# Designing a minibinder for the helical arginine-rich face of ribose 5-phosphate isomerase B

The site on this target, bacterial ribose 5-phosphate isomerase B, poses a mixed chemical problem. Nonpolar residues (M126, P129, I132, L135, A136) lie among a crowd of positive ones (R130, R133, R134, K137, R139), and loops containing G54, G78 and G98 run alongside. A binder has to cover the greasy surface without leaving the charges unanswered, and it has to fit against loops that offer little side chain to hold.

Target: MAIASDHTGIKLRQLLTTFLRGRGLAVDDLGTDGPDPVDYPDVAASVARAVARGEADAGIVIDGAGIGSAIAANKIRGVRAVMANTETIARYSREHNGANVLTLGATLLSPDEAKAIVTTWLTTPMKEPRYIRRLAKIRDLEEG

The starting design is a 64-residue minibinder.

Starting binder: NRLLEKFRRLIRQFVDVDDEENLELTNRLFSQLVEVIEELEEYDSSPEAKRVVEDFKRLRPRPI

The two are predicted to dock like this:
């Protein structure tokens, strides 16, 4: 899986990377590491492209609130990004919407909340073929 | 290619089904799509078949 953050999400990204690696996951940490500000669309695009190319099975992007990163990631064909600042939204995004990129708000989440959200998001399967049917319609929108 | 034509027919039927009234048909069409995808992956190494298989797999992210 791939993970990245803008400058506001550095601490949470590092914590989640350690947490996920401690659970045995291969995590590709794409930064940023520097204190200098970076533009969230570039950060989101790095993760979204890795997922779209099949280089990562799932992606996590952290910015201040997670909103802009979800918007930007969704411009990459084959990506279904969801901002999920609760476990309930994270679960539904997998069960019903087949999300493959998760965005988190560093200003909105404690470490324990973020760990719970990410664990739920990664471990929740899709439920029923009728939800997959709607994902096929989303894919058709990307084809034009 | 017969498998690719079969996939294209099944995916159109699947997308177009009224899943509120025809849940059983929706489930059967999905099962048939999975079978065709498995056959494509095993028996057809063409670039088009590989793209179709990968695109279909992206419709269902796996738990990690």

Its helix 1 brings F14, V15 and, just beyond, D19 to the target's arginine-rich helix. Helix 2 adds T26 and F30. Helix 3 supplies D55, R58 and L59, and the tail from R60 to I64 runs along the target's loops. Everything reported here is computed, not measured: a model's score for the predicted interface, rather than a laboratory assay, decides how each mutant is labelled.

1. The first mutant carries P61->R. Binder P61 sits in the tail just after helix 3, where it rests against target G98. The substitution is predicted to be harmful, so the incumbent keeps its proline. The model does not place the new arginine reliably, so no replacement contact can be claimed. A likely reason is that a long, charged side chain suits a spot beside a glycine less well than a compact, nonpolar one.

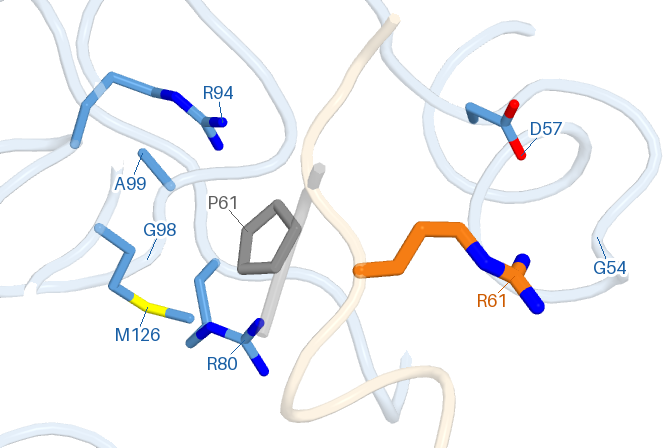
Binder P61->R near target R94, G98 and M126, with the old side chain gray, the new one orange and the target's residues blue. Each close-up shows one of several predicted models, with close polar atoms joined by dashes; only those that persist from model to model count as bonds in the text.

2. The next mutant tests the opposite charge at the same place, P61->E, again replacing the proline that meets target G98. It scores below the incumbent, which stays unchanged. The glutamate has no dependable position in the model, even though target R80 and R94 are in the neighborhood. Opposite charge nearby is apparently not enough to make up for the lost nonpolar contact.

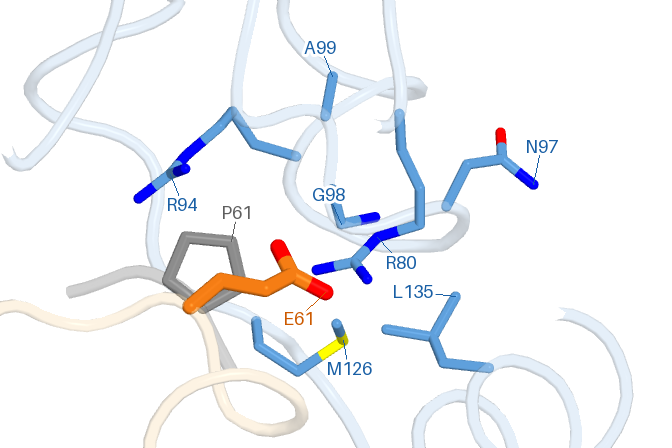
Binder P61->E in its surroundings of target R80, R94, G98 and M126.

3. Two substitutions come together here, F14->L and L59->P. Binder F14, on helix 1, lies against target P129, I132 and R133; binder L59, on helix 3, covers target I132, L135 and A136. Computed binding goes down by a large margin, and neither change is kept. Neither new side chain is placed with confidence. Proline tends to disrupt helices, which may matter at position 59, but this pair cannot show how the damage divides.

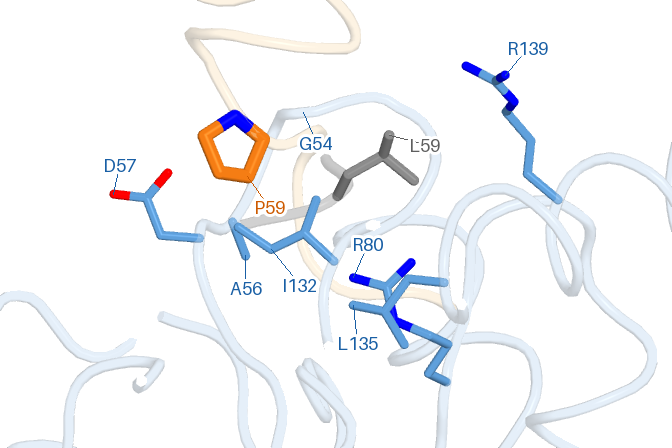
Binder L59->P, laid onto the earlier design's pose, beside target I132, L135 and R139.

4. This mutant changes one aromatic residue, F30->L. Binder F30 projects from helix 2 onto target P129 and I132. The leucine is expected to hurt, and the incumbent retains F30. Its position is not predicted clearly enough to list contacts. Leucine is also nonpolar, so greasiness alone seems insufficient; the likely loss is the broad, flat surface of the aromatic ring.

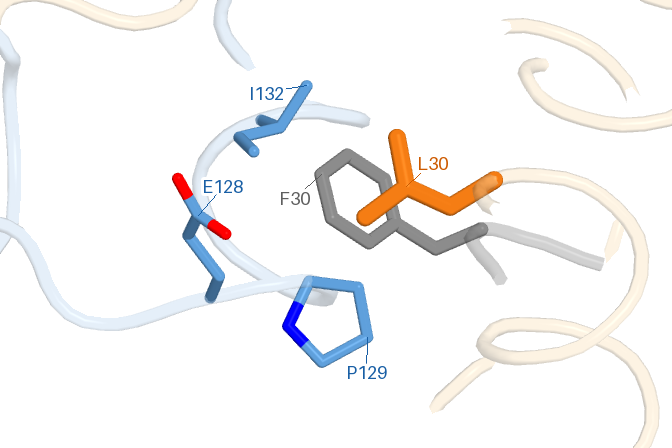
Binder F30->L facing target E128, P129 and I132.

5. Another pair follows, L59->N and P61->S. The leucine covers target I132, L135 and A136, while the proline touches target G98. The double mutant is far inferior by the score, and the incumbent stands. Neither new residue has a trustworthy pose. Both substitutions put a polar group where a nonpolar one was, a plausible cause of trouble, though the pair does not say which matters more.

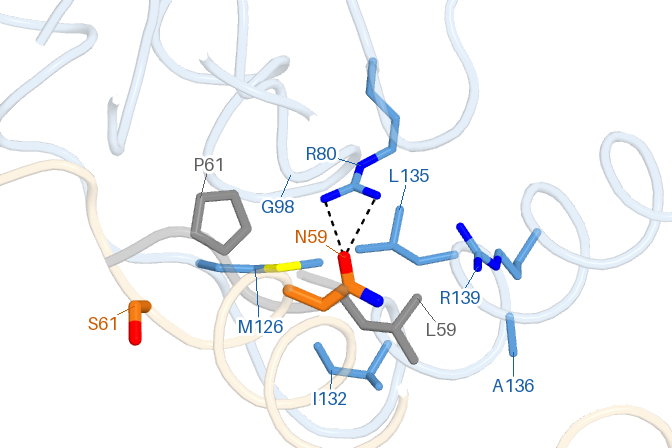
Binder L59->N and P61->S among target G98, M126, I132, L135 and A136.

6. Now L59->P is tried alone, with binder F14 left intact. The leucine being replaced is the helix 3 residue that covers target I132, L135 and A136. The drop is again large: the mutant scores far below the incumbent and is set aside. The proline is not confidently placed. This single change is therefore enough for a severe predicted loss, probably because proline fits poorly within a helix and offers less nonpolar surface. What F14->L contributed to the earlier pair remains unknown.

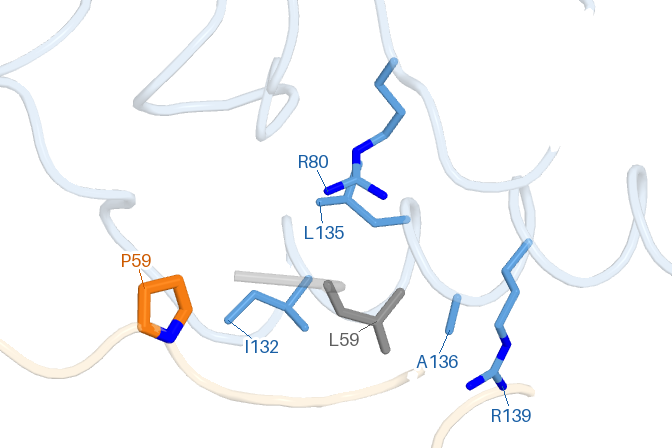
Binder L59->P, laid onto the earlier design's pose, near target I132, L135 and A136.

7. Attention moves to helix 1 with V15->I. Binder V15 lies against target K137, and its backbone hydrogen-bonds to target R133. The substitution is predicted to be harmless, with no real change in score, and the incumbent keeps valine. Isoleucine preserves both interactions and adds contact with target A136. The extra nonpolar bulk is evidently tolerated, but the added contact brings no visible gain.

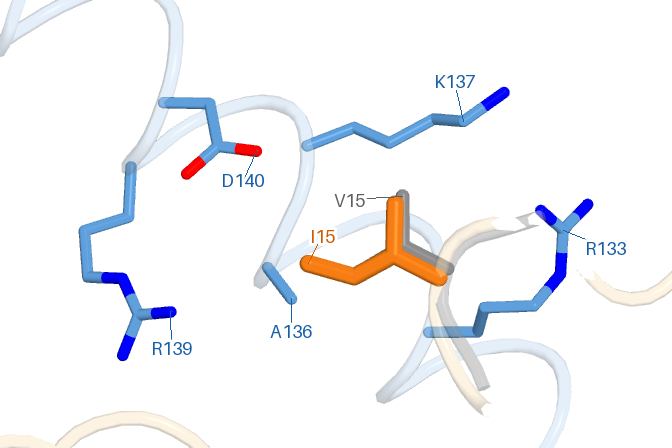
Binder V15->I beside target R133, A136, K137 and D140.

8. L59->N returns without a partner. The leucine's contacts with target I132, L135 and A136 are again what is at stake. The mutant is inferior by the score, and leucine stays. Asparagine has no settled position in the model. A polar side chain is likely a poor match for this largely nonpolar patch. The fall is smaller than when P61->S came along, which hints that the serine adds harm of its own.

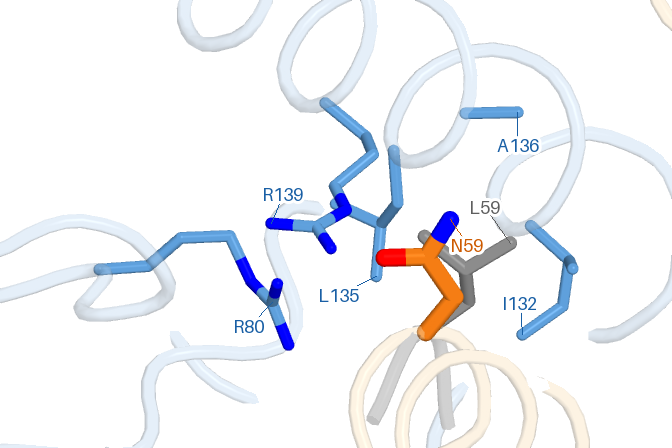
Binder L59->N close to target I132, L135 and A136.

9. This mutant combines V15->K on helix 1 with E54->H on helix 3. Binder V15 touches target K137 and hydrogen-bonds through its backbone to target R133; binder E54 has no steady contact. The pair scores above the incumbent and is carried forward. K15 keeps the backbone bond, reaches target A136, K137 and D140, and forms a salt bridge with D140. H54 makes only glancing contact with target A52, R53 and G54. The new charge pairing is a reasonable explanation, but the two substitutions are not separated, so neither can take the credit.

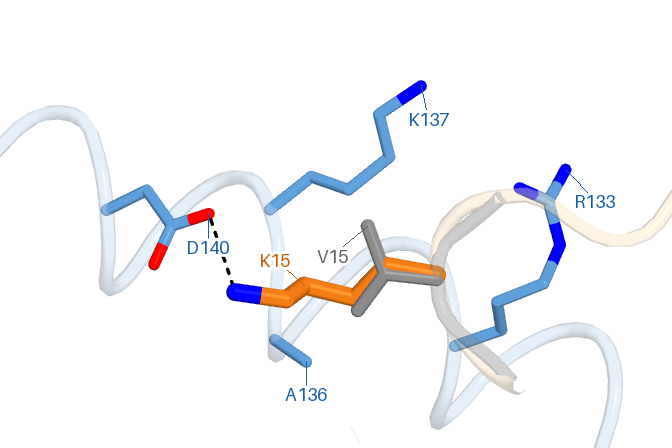
Binder V15->K with target R133, A136, K137 and D140.

10. Starting from that new incumbent, K15->M is joined by R58->V. K15 holds the salt bridge to target D140 and the backbone bond to R133. Binder R58, on helix 3, hydrogen-bonds with its side chain to the backbone of target V51 and with its own backbone to target R80. Computed binding goes down sharply, and both changes are dropped. M15 still touches target A136 and K137 but loses the salt bridge and the backbone bond; V58 meets target G78 and keeps its backbone bond to R80. Elsewhere, binder D19 and T26 lose contact with target R130. Losing polar partners at both positions may explain the fall, without showing which counts for more.

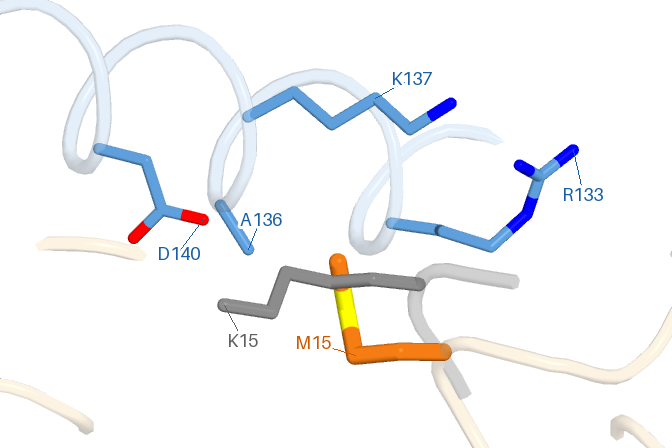
Binder K15->M by target R133, A136, K137 and D140.

11. The tail is altered by R60->N. Binder R60 lies against target M126 and I132, two nonpolar residues. The mutant is superior by the score and becomes the incumbent. N60 touches the same two target residues, while nearby binder L59 gives up its contact with I132. The contact list therefore does not explain the gain. One possibility is that a shorter, neutral side chain pays less than arginine for sitting against nonpolar surface.

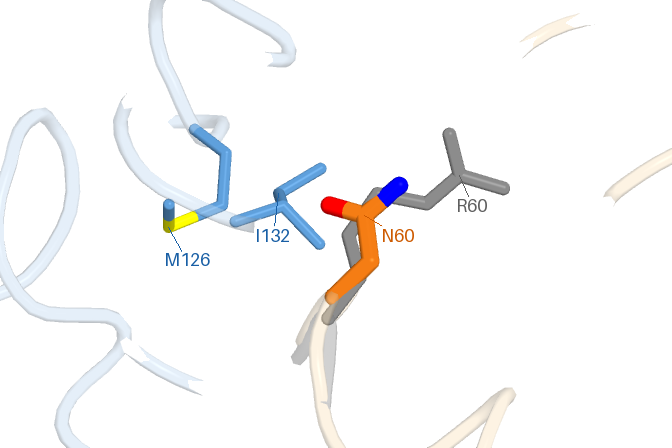
Binder R60->N over target M126 and I132.

12. E20->Q and P61->A are made together. Binder E20, in the loop after helix 1, has no steady contact, while P61 now touches target M126 as well as G98. The pair is expected to hurt, and the incumbent is retained. Q20 only grazes target R134; A61 meets R94 and G98 but no longer M126. Binder H54 and L59 gain contacts with target R53 and I132, so the picture is mixed. Alanine's smaller surface may be a drawback, yet the loss of a negative charge at position 20 cannot be excluded.

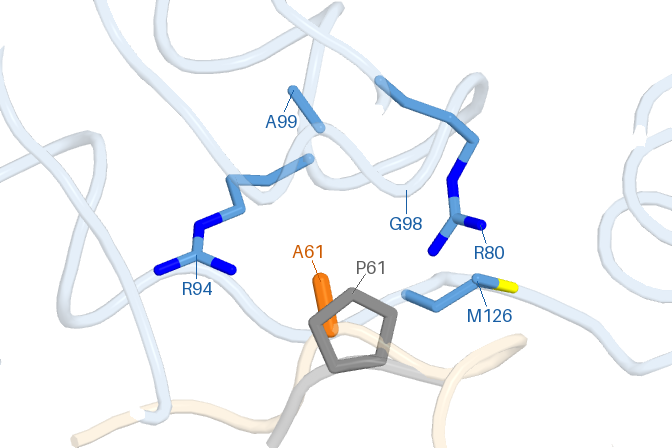
Binder P61->A near target R94, G98 and M126.

13. The substitution R58->N revisits helix 3. Binder R58 touches target V51, bonds through its side chain to that residue's backbone, and bonds through its own backbone to target R80. The mutant is predicted to be helpful and becomes the incumbent. N58 keeps the backbone bond to R80, and its side chain now hydrogen-bonds to R80, R139 and the backbone of G78. A neutral, polar side chain probably sits more comfortably between two target arginines than another arginine does. Valine is neutral too but cannot offer such bonds, although it was tried only alongside K15->M.

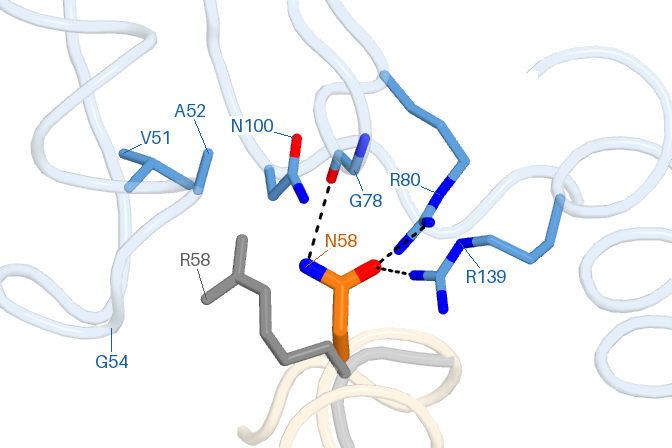
Binder R58->N around target V51, G78, R80 and R139.

14. On helix 2, T26->V replaces a threonine that rests against target R130. The score barely distinguishes the mutant from the incumbent, which keeps threonine. V26 retains the contact with R130 and adds one with P129. The swap of a hydroxyl for a methyl group, at nearly constant size, appears to be neutral here.

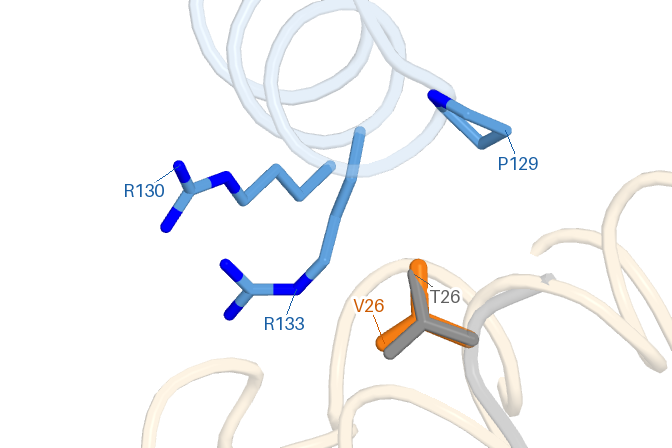
Binder T26->V against target P129, R130 and R133.

15. P63->N changes the tail close to the binder's end. Binder P63 fits against target T123 and P125. The mutant scores below the incumbent, and proline remains. N63 comes near R94, L122, T123, T124 and P125 on the target, but only loosely. Many faint contacts seem to be worth less than two firm ones, and a polar side chain is a weaker partner for P125.

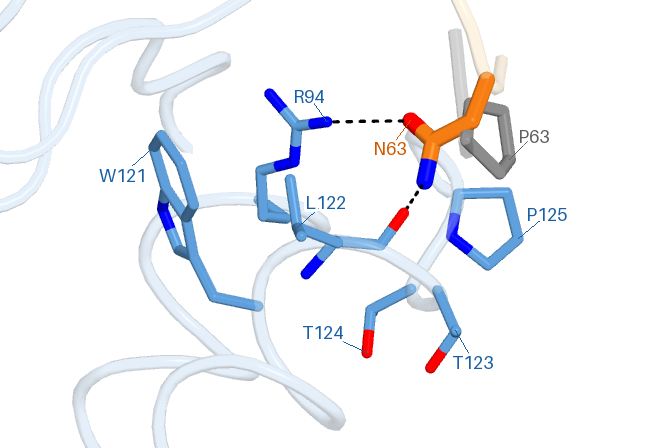
Binder P63->N among target R94, L122, T123 and P125.

16. The same proline, with its contacts to target T123 and P125, is replaced through P63->K. The result is inferior by the score, and P63 stays in place. K63 keeps T123 but not P125; binder I64 gains target L25, while binder P61 loses M126. The long, charged lysine probably gives up nonpolar contact without finding an acidic partner.

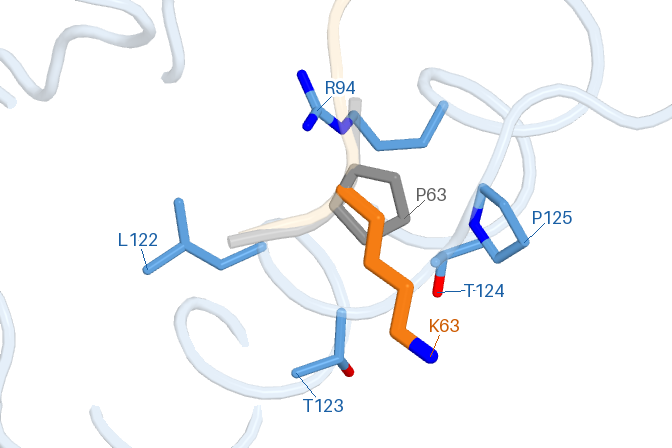
Binder P63->K with target R94, T123 and P125.

17. The last mutant pairs V34->T with P61->L. Binder V34, on helix 2, has no steady target contact, and P61 touches target G98 and M126. The pair is predicted to be harmful, and neither change is adopted. T34 still touches nothing steadily, whereas L61 keeps both partners and adds N100. The contacts do not explain the loss, and the two substitutions remain unseparated.

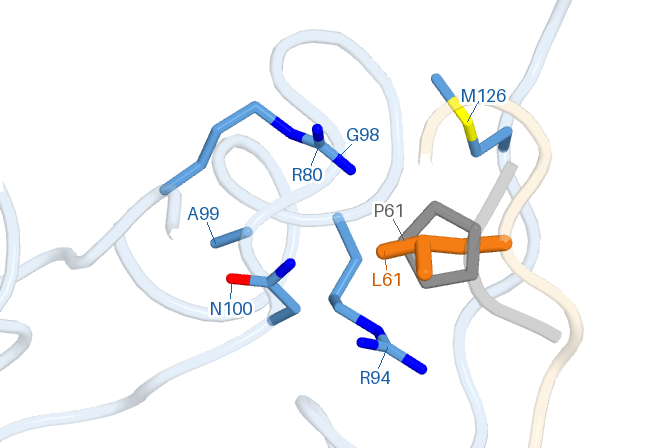
Binder P61->L near target G98, N100 and M126.

The best design overall is therefore the incumbent from mutant 13, with V15->K, E54->H, R60->N and R58->N. It scores far above the starting design, and its interface is predicted with confidence.

Final binder: NRLLEKFRRLIRQFKDVDDEENLELTNRLFSQLVEVIEELEEYDSSPEAKRVVHDFKNLNPRPI

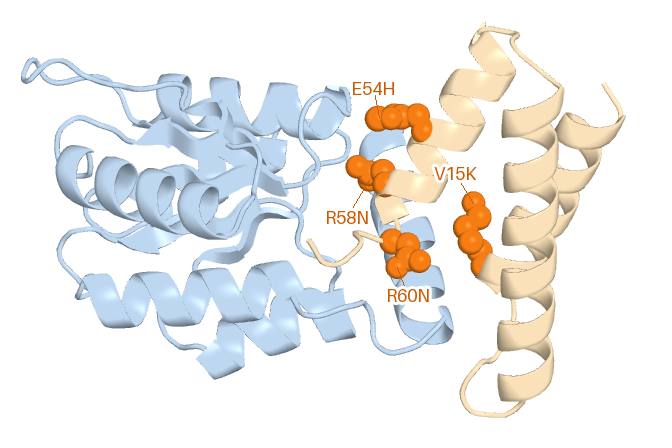
The whole final complex, with the target pale blue, the binder pale orange and the side chains that differ from the start shown as orange spheres.

What this target wants, as far as the predictions go, is a nonpolar core with well-placed polar residues around it. On helix 3, position 59 favors leucine against target L135 and A136; asparagine hurts, and proline hurts badly. On helix 2, position 30 favors phenylalanine over leucine against P129 and I132. F14 covers I132 and R133, but its only substitution came with a damaging partner, so its importance is untested.

Around that core, position 15 accepts valine or isoleucine equally. Lysine can pair with D140, though its benefit was seen only together with E54->H. Position 58 favors a short, neutral, hydrogen-bonding side chain near R80 and R139, and position 60 prefers asparagine to arginine. Position 26 tolerates threonine or valine. Binder D19 and D55 form salt bridges with target arginines in the final model, and it seems prudent to keep them, though neither was varied.

In the tail, the predictions favor proline at 61 and 63. At 61, either charge hurts when tried alone; serine, alanine and leucine also appear in losing mutants, but always with a second substitution. At 63, both asparagine and lysine hurt. The main things to avoid are polar groups in the nonpolar core, a helix-breaking proline at 59, and the assumption that more contacts mean a better score: I15 and L61 both add a contact, and neither mutant improves.